Designing a minibinder for a B30.2/SPRY domain

The target is a B30.2/SPRY domain-containing protein from Archelosauria.

Target sequence: MAAHPSPPPLTPSHPLPGVCHFLTGRWRPAPAPGTDSATLSPVDVTLDPDTAHPELILSEDRKHVRHGDKQQNRPNNPERFDTSACVLGTEGFTGGRRYWEVEVGDKTAWTLGVCRESVSRKRPVTHKPGNGYWVVWLRKGEYKARTSPATSLPVSVRPSRVGIFLDYEAGEVSFYNVIDGSHLFTFTGTFSGTLRPYFYPGLNAGGKNLQCTCVINITTTHMCN

Starting binder sequence: MSSSSSSAAANIKTYKGFLKWFKKNYKKEFKAIEKAAAKAPKKVAKEVLKLLDMVVRIVLDDIKNDGEFDDEEVLDHFRIMLRKLQQ

Predicted complex (target, then binder):
């Protein structure tokens, strides 16, 4: 099976600000004490259907999610979200440096980041770090990191593709606009337990009745920088 | 404007105040829930009221602590409440 595609071309991305060494496709440790500036581990994220809220529709390859018009007939297993219309990535992380990208295209609402495995699946919560969420969102033309209160982000070019970098040992989750290579935001703190990628594809926007669905595409992260 | 709240929403301090704000700003959604709740079995309506309580308390806490809340997520919860009431 030709499962893994050839590495994509190393262009057109410029190195991301403040992270250029992890974008070369092979980490080079910084000098001491930076000897633990670690190898970037690109993650091929797939969506975990057992966590998906019943109103979400996942593609067969588990790489795409959108909000549907009605609930799917799915069991109410303990790991499935039943209040927030979100879904988690299949792989959880307890260490290391992990990077993935999410295609959000022209969507008018979305939330992306990581959360703890232990977050409630069955109760409404505010998606902030105190509750085990480290996320960036788009709402009504505004990009924000969910701090308390939320922090407006400096976006000059629409981020149709968002890069997410987890440095577990450093306690950092960083967000990048892949289109122009800009840094959007970094959460800092201390992690414990298992962290998983988090995806909220947003409700369907009103107004014009468009054909396109609001789909989040998760792409294989190339090592190139 | 702000996508997560309005200036008027930031002044909401009570459960009833939030419901008045929601009814004014999301009248169609509010009416749909009222209609469905009137027709739903009492057990289902009681479960939905518990969920509504939790959502409103979260919103009031967010307003108190952060001066804002995410109305997209609130709408998501109300859509779920509506679907529970209609089953």
């Amino acid at each position: 099976m030709a499962a893994h595609p050839s590495p994509p071309p190393l262009t057109p991305s410029h190195p991301l600000p403040g992270v250029c060494h992890f974008l070369t496709g092979r980490w080079r440790p910084a000098p001491a004490p930076g000897t633990d500036s670690a190898t970037l581990s690109p993650v091929d994220v797939t969506l975990d259907p057992d966590t998906a809220h019943p109103e979400l529709i996942l593609s067969e390859d588990r790489k795409h999610v959108r909000h549907g018009d009605k609930q799917q007939n799915r069991p109410n297993n303990p790991e499935r979200f039943d209040t927030s219309a979100c879904v988690l990535g299949t792989e959880g992380f307890t260490g290391g440096r992990r990077y993935w990208e999410v295609e959000v295209g022209d969507k008018t609402a979305w939330t992306l980041g990581v959360c703890r495995e232990s977050v409630s699946r069955k109760r409404p919560v505010t998606h902030k770090p105190g509750n085990g969420y480290w996320v960036v969102w788009l709402r009504k033309g505004e990009y924000k990191a969910r701090t308390s209160p939320a922090t407006s982000l400096p976006v000059s070019v629409r981020p149709s593709r968002v890069g997410i970098f987890l440095d577990y040992e450093a306690g950092e989750v960083s967000f990048y606009n892949v289109i122009d290579g800009s840094h959007l935001f970094t959460f800092t703190g201390t992690f414990s337990g298992t962290l998983r990628p988090y995806f909220y594809p947003g409700l369907n926007a009103g107004g014009k009745n468009l054909q396109c669905t609001c789909v989040i595409n998760i792409t294989t992260t190339h090592m190139c920088n | 404007m702000s996508s997560s709240s309005s200036s008027a929403a930031a002044n909401i301090k009570t459960y009833k105040g939030f419901l008045k704000w929601f009814k004014k700003n999301y009248k169609k959604e509010f009416k749909a829930i009222e209609k469905a709740a009137a027709k739903a079995p009492k057990k289902v309506a009681k479960e939905v009221l518990k969920l509504l309580d939790m959502v409103v308390r979260i919103v009031l806490d967010d307003i108190k602590n952060d001066g804002e809340f995410d109305d997209e997520e609130v709408l998501d919860h109300f859509r779920i409440m509506l679907r529970k009431l209609q089953q």

Every structure and outcome here is a computed prediction, and none rests on a measured affinity.

What does F30->V + H77->Q do to the starting binder? Its F30 has no lasting target contact, while H77, in helix 5, rests against target T83 and P124. The pair is predicted to boost binding and becomes the incumbent, the best design so far. V30 stays out of contact, and Q77 hydrogen-bonds to the backbone of target T83. That bond may help, but neither replacement is tested alone.

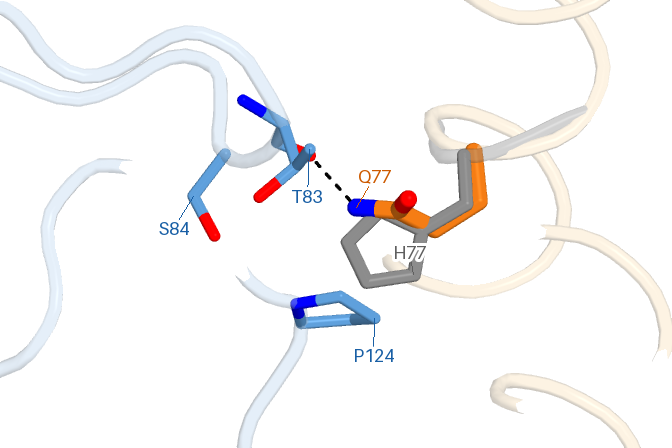
H77->Q beside target T83, S84 and P124, with the old side chain gray, the new one orange and target residues blue. In every panel, a dashed line is a polar contact in that particular model; the text follows the consensus of the predictions, so the two can differ.

How does the incumbent respond to E72->R + R83->K, both in helix 5? E72 touches target A109, R139 and Y200 and bonds to the L203 backbone. R83 forms a salt bridge with target E55 and bonds to the D69 backbone. The result is computed to be unfavorable. R72 touches only target R139, a like charge, and K83 keeps just the E55 contact. The lost backbone bonds are a plausible cost.

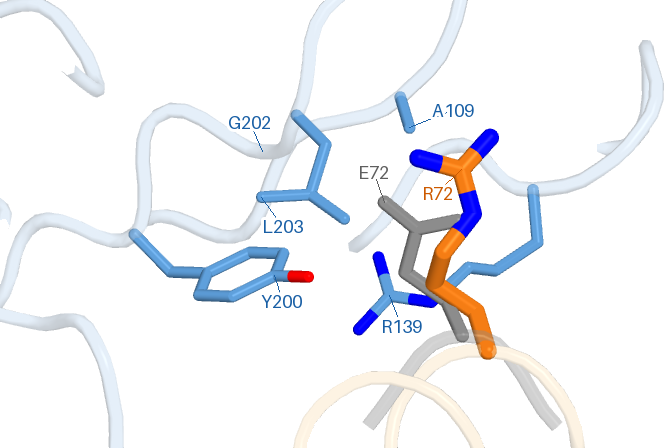
E72->R with target A109, R139, Y200, G202 and L203.

What follows from M54->S + I80->V? M54, in helix 4, lies against target P124, and I80, in helix 5, against target H53. This trial is predicted to diminish binding sharply. S54 only grazes target R123 and P124, while V80 meets T83 instead of H53. Both side chains shrink, probably leaving less nonpolar surface buried.

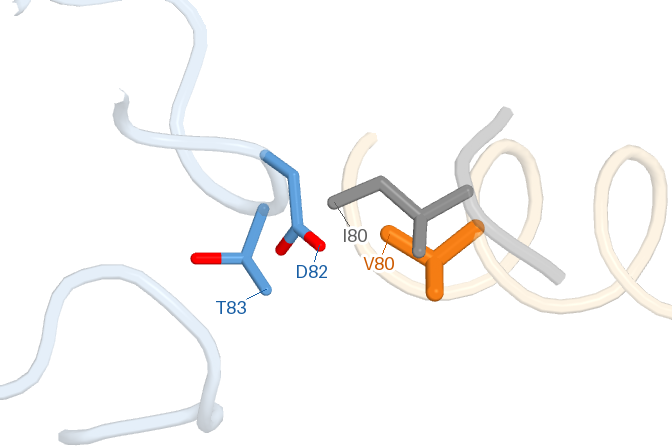
I80->V near target D82 and T83, with the old binder superimposed on the new pose.

Does D71->E + Q77->H make a difference? Binder D71 pairs with target K140, and Q77 bonds to the target's T83 backbone. Predicted binding is essentially unchanged, so the incumbent stays. E71 keeps the salt bridge, and H77 again rests on target T83 and P124. Either acid seems to serve at 71, and the result cautions against crediting Q77 alone for the earlier gain.

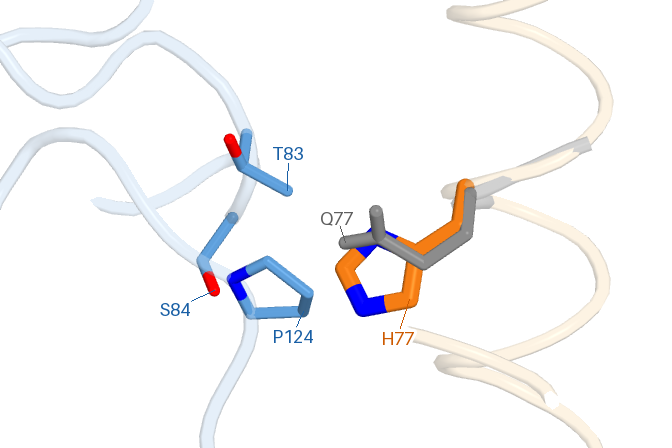
Q77->H with target T83, S84 and P124.

What happens when two acids turn nonpolar in D62->L + E68->I? D62, in helix 4, hydrogen-bonds to target T126. E68, in the following loop, pairs with target K144 and bonds to the A150 backbone. The pair is computed to be unfavorable. L62 still touches target T126, and I68 lies against W137, K144 and R146, but their polar bonds are gone. Packing seems a poor substitute on this basic surface.

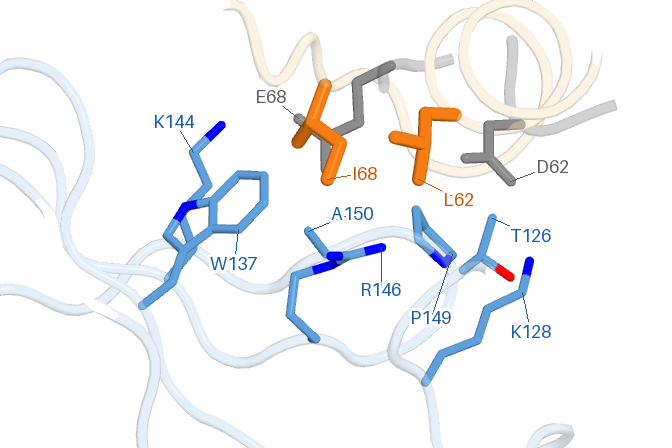
E68->I + D62->L among target T126, K128, W137, K144, R146, P149 and A150.

How about M54->R + E68->F, where M54 covers target P124 and E68 holds target K144 and A150? The prediction is diminished binding. R54 contacts target R123 and P124, bringing two positive charges close together. F68 rests on target W137 and A150 without the salt bridge or backbone bond. Repulsion, lost bonds or both could be responsible.

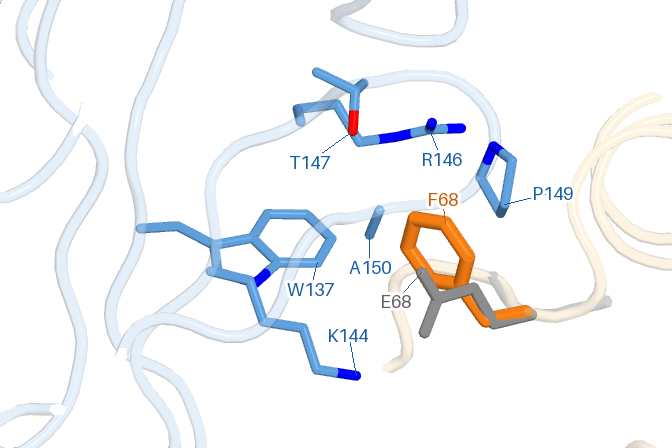
E68->F with target W137, K144, R146, P149 and A150.

What comes of D70->Q + I80->F? Loop residue D70 lies against target W137 and pairs with R139, while I80 touches target H53. These replacements are computed to be unfavorable. The binder shifts, Q70 bonds to target K144, and F80 spreads across target H53, E55, A85 and L203. Binder E68 and D71 also lose their salt bridges, so the ring's broader contact may not repay the disruption around the loop.

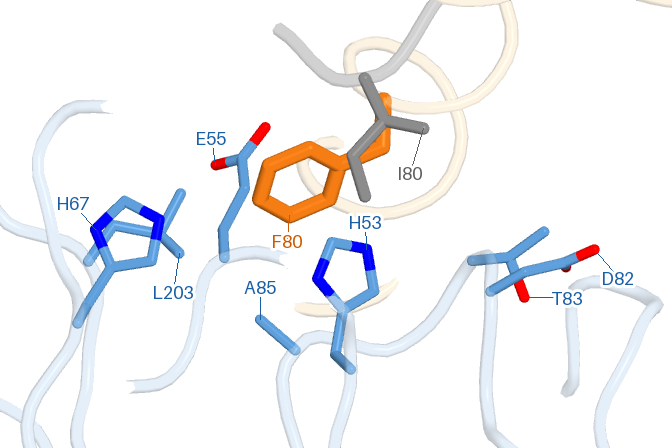
I80->F among target H53, E55, H67, T83, A85 and L203.

And what of D70->Q + R79->L? D70 again starts against target W137 and R139, and R79, in helix 5, lies along target L203. The combination is predicted to diminish binding. Q70 moves to target P149 and A150, bonding to the latter's backbone, and L79 has no lasting contact. The binder shifts in both glutamine trials, suggesting that D70 helps fix its position.

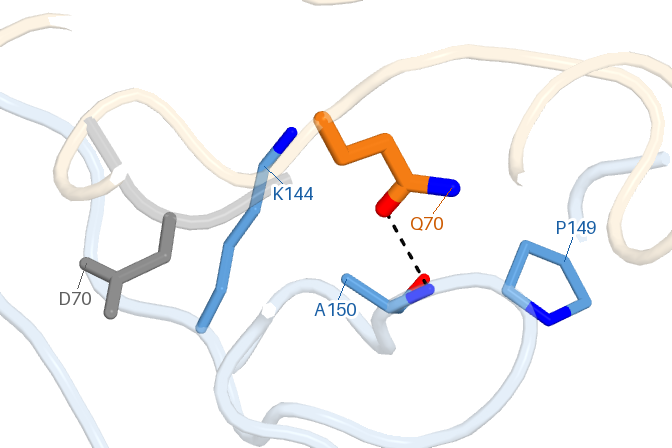
D70->Q near target K144, P149 and A150, with the old binder superimposed on the new pose.

How does L51->F + R79->K fare? L51, in helix 4, touches target T83 and P124, and R79 touches target L203. The computed effect is neutral, and the incumbent remains. F51 and K79 keep those same partners, probably because one is still nonpolar and the other still long and positive.

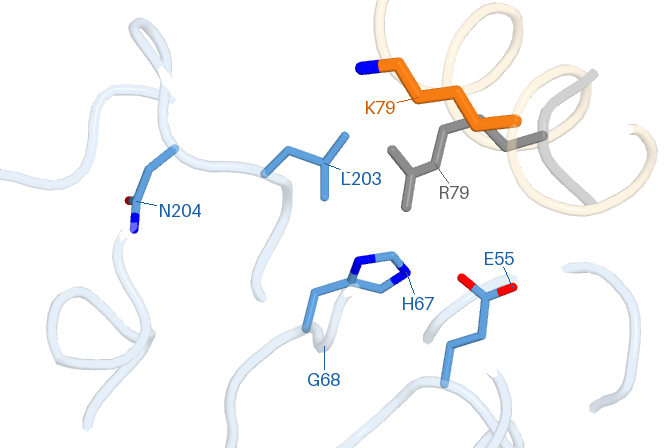
R79->K with target E55, H67, L203 and N204.

What is the effect of D61->N + E73->L? D61, in helix 4, has no persistent target contact, while E73, in helix 5, hydrogen-bonds to target H127. Together they are computed to be unfavorable. N61 remains out of contact, L73 settles against target V125, and binder E72 loses its bond to the target's L203 backbone. The contacts do not reveal which replacement is responsible.

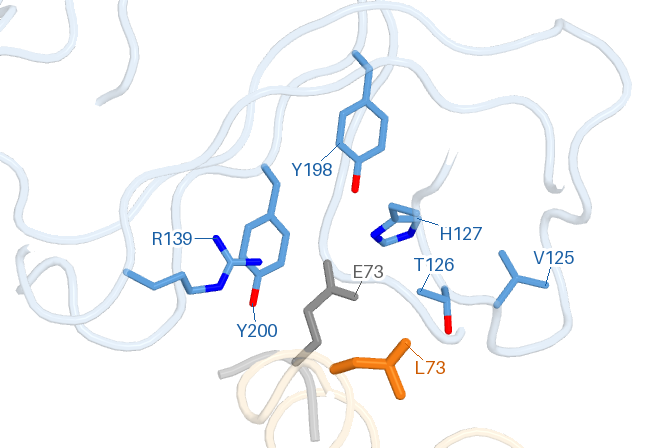
E73->L with target V125, T126, H127, R139 and Y200.

Where does M54->V + E68->K lead? M54 sits on target P124, and E68 bonds to target K144 and A150. It is predicted to diminish binding. V54 keeps its contact, but K68 touches only target P149, and binder D66, D70 and D71 lose their salt bridges to target R146, R139 and K140. A positive charge likely unsettles this acidic stretch.

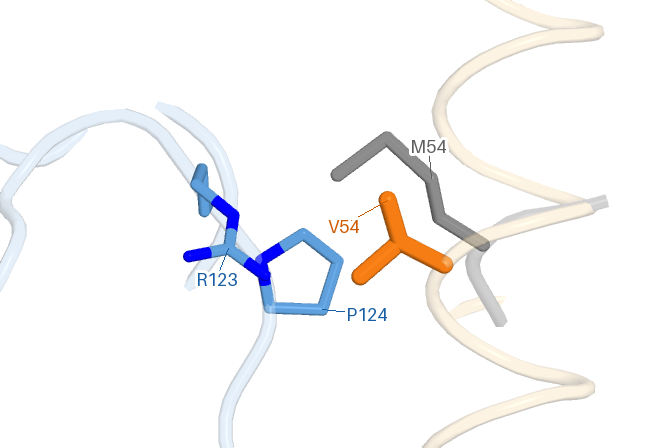
M54->V beside target R123 and P124.

What about E72->M + E73->K? E72 lies among target A109, R139 and Y200 and bonds to the L203 backbone, while E73 bonds to target H127. The computed outcome is unfavorable. M72 keeps the same neighbors without the backbone bond, and K73 bonds to target S84 while touching H127. As with arginine at 72, losing that glutamate's charge and bond may matter.

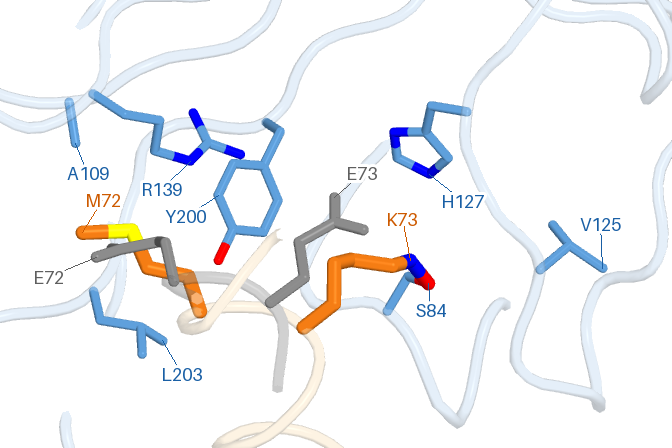
E72->M + E73->K with target S84, A109, H127, R139, Y200 and L203.

How does the loop take E68->D + D70->W? E68 reaches target K144 and A150, and D70 meets target W137 and R139. The pair is computed to be strongly unfavorable. The binder shifts, D68 touches only target P149, and W70 hardly reaches target W137. Aspartate may be too short at 68 despite its charge, and tryptophan cannot replace the salt bridge at 70.

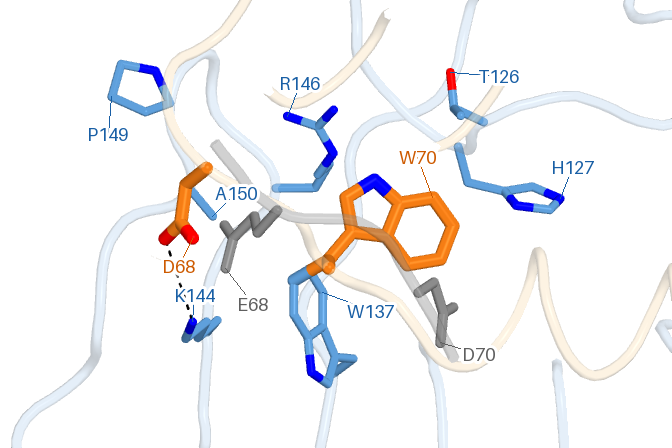
E68->D + D70->W with target W137, K144, R146, P149 and A150.

What do two aromatic rings do in M54->W + R79->Y? M54 touches target P124, and R79 target L203. Predicted binding hardly moves, so the incumbent stands. W54 covers target R123 and P124 and bonds to the P124 backbone. Y79 touches target H67, L203, N204 and G206 and bonds to the N204 backbone. Binder D66, E68 and D70 lose salt bridges, however, which may cancel any benefit.

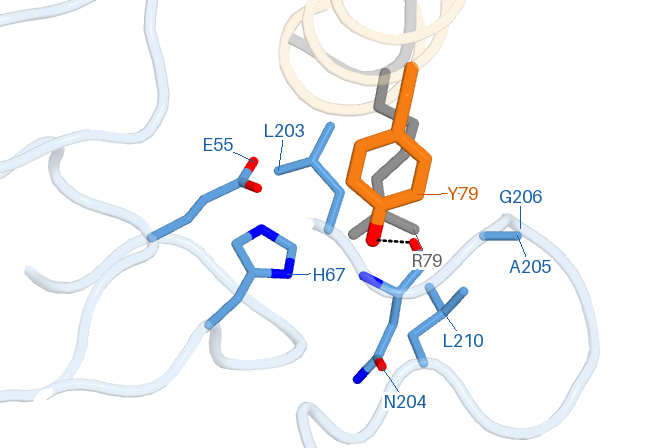
R79->Y with target H67, L203, N204 and G206.

What results from I58->N + E73->L? I58, in helix 4, rests on target P124, and E73 bonds to target H127. This pair is predicted to boost binding and becomes the new incumbent. N58 hydrogen-bonds to the target's P124 backbone, L73 lies against H127, and binder D62 gains a salt bridge to target K128. Because E73->L also appeared in an unfavorable pair, N58 is the likelier contributor, though it is not tested alone.

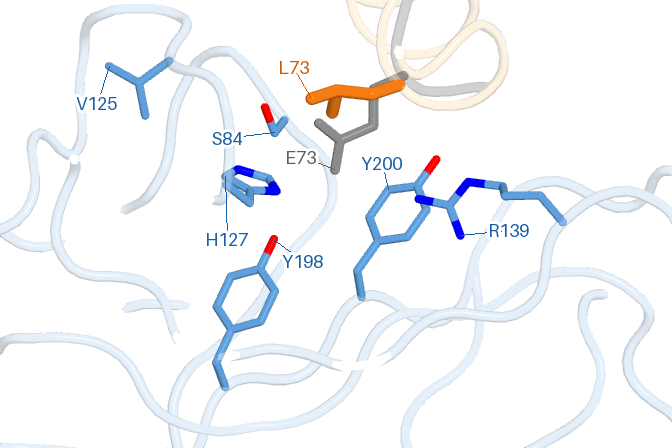
E73->L with target S84, V125, H127, R139 and Y200.

How does this incumbent handle L51->F + I80->L? L51 now touches target T83, and I80 nestles among target H53, T83 and S84. The trial is predicted to diminish binding greatly. Both new residues keep the old partners, and although binder D62 loses its bond to target T126, the contacts hardly explain so large a drop. L51->F was part of a neutral pair earlier, hinting that isoleucine's shape matters at 80.

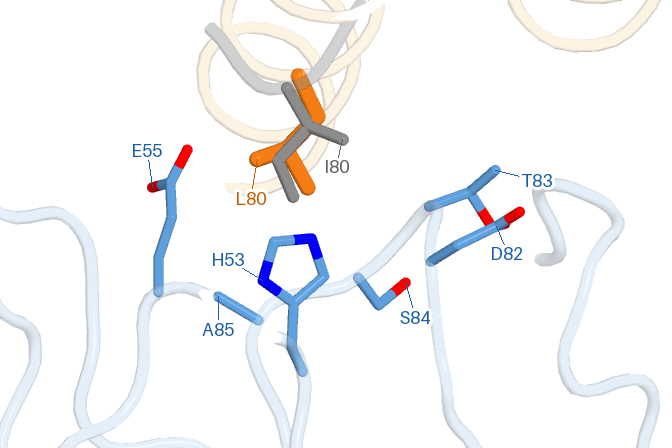
I80->L among target H53, E55, T83, S84 and A85.

What happens with L51->D + N58->F? L51 rests on target T83, and N58 bonds to the target's P124 backbone. The result is computed to be highly unfavorable. D51 touches target P124 instead, while F58 lies along target P124, V125 and T126 without the hydrogen bond. That loss and a charge at a formerly nonpolar contact could both contribute.

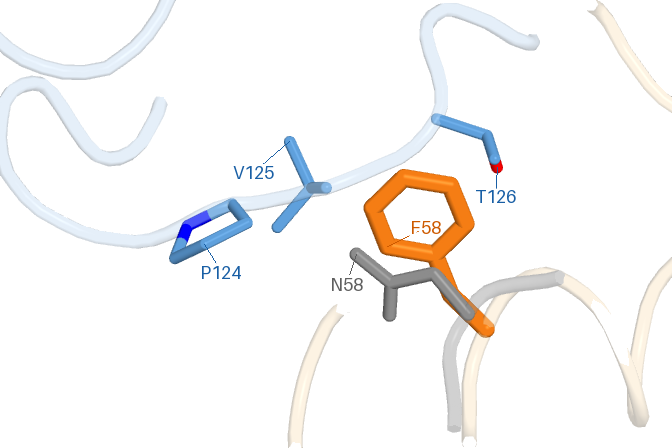
N58->F along target P124, V125 and T126.

The best design overall carries F30->V + H77->Q + I58->N + E73->L, and is predicted to bind better than the start.

Final binder sequence: MSSSSSSAAANIKTYKGFLKWFKKNYKKEVKAIEKAAAKAPKKVAKEVLKLLDMVVRNVLDDIKNDGEFDDELVLDQFRIMLRKLQQ

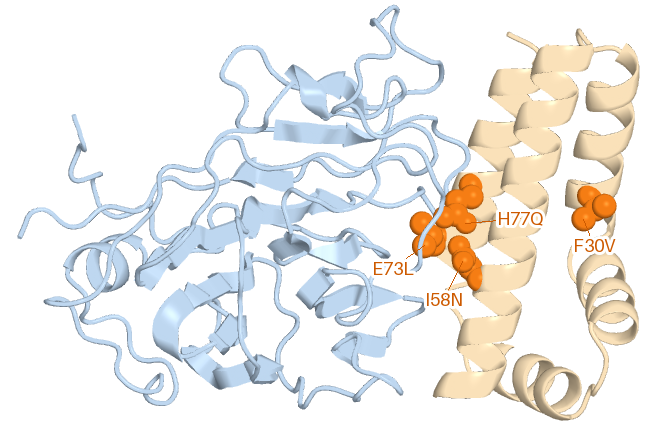
The whole final complex, with the target pale blue, the binder pale orange and side chains that differ from the start as orange spheres.

The predictions favor a binder that presents acids to this target's basic surface. In the final model, binder D62 and D66 pair with target K128 and R146, E68 with K144, D70 with R139 and D71 with K140, while E72 bonds to target Y200 and the L203 backbone. Glutamate also appears acceptable at 71, but every pair that replaces 62, 68, 70 or 72 is computed to be unfavorable.

Along helix 4, the predictions favor a nonpolar residue at 51 against target T83, a large uncharged one at 54 over P124, and asparagine at 58 to bond with that proline's backbone. In helix 5, they favor isoleucine at 80 against target H53, T83 and S84, and arginine at 83 for target E55 and the D69 backbone. Position 79 seems to accept arginine, lysine or tyrosine along target L203, while leucine at 73 depends on its context. The changes to avoid, as far as paired replacements can show, are positive charges at 54, 68 or 72, an acid at 51, reshaping the side chain at 80, and trading the loop's salt bridges for bulk.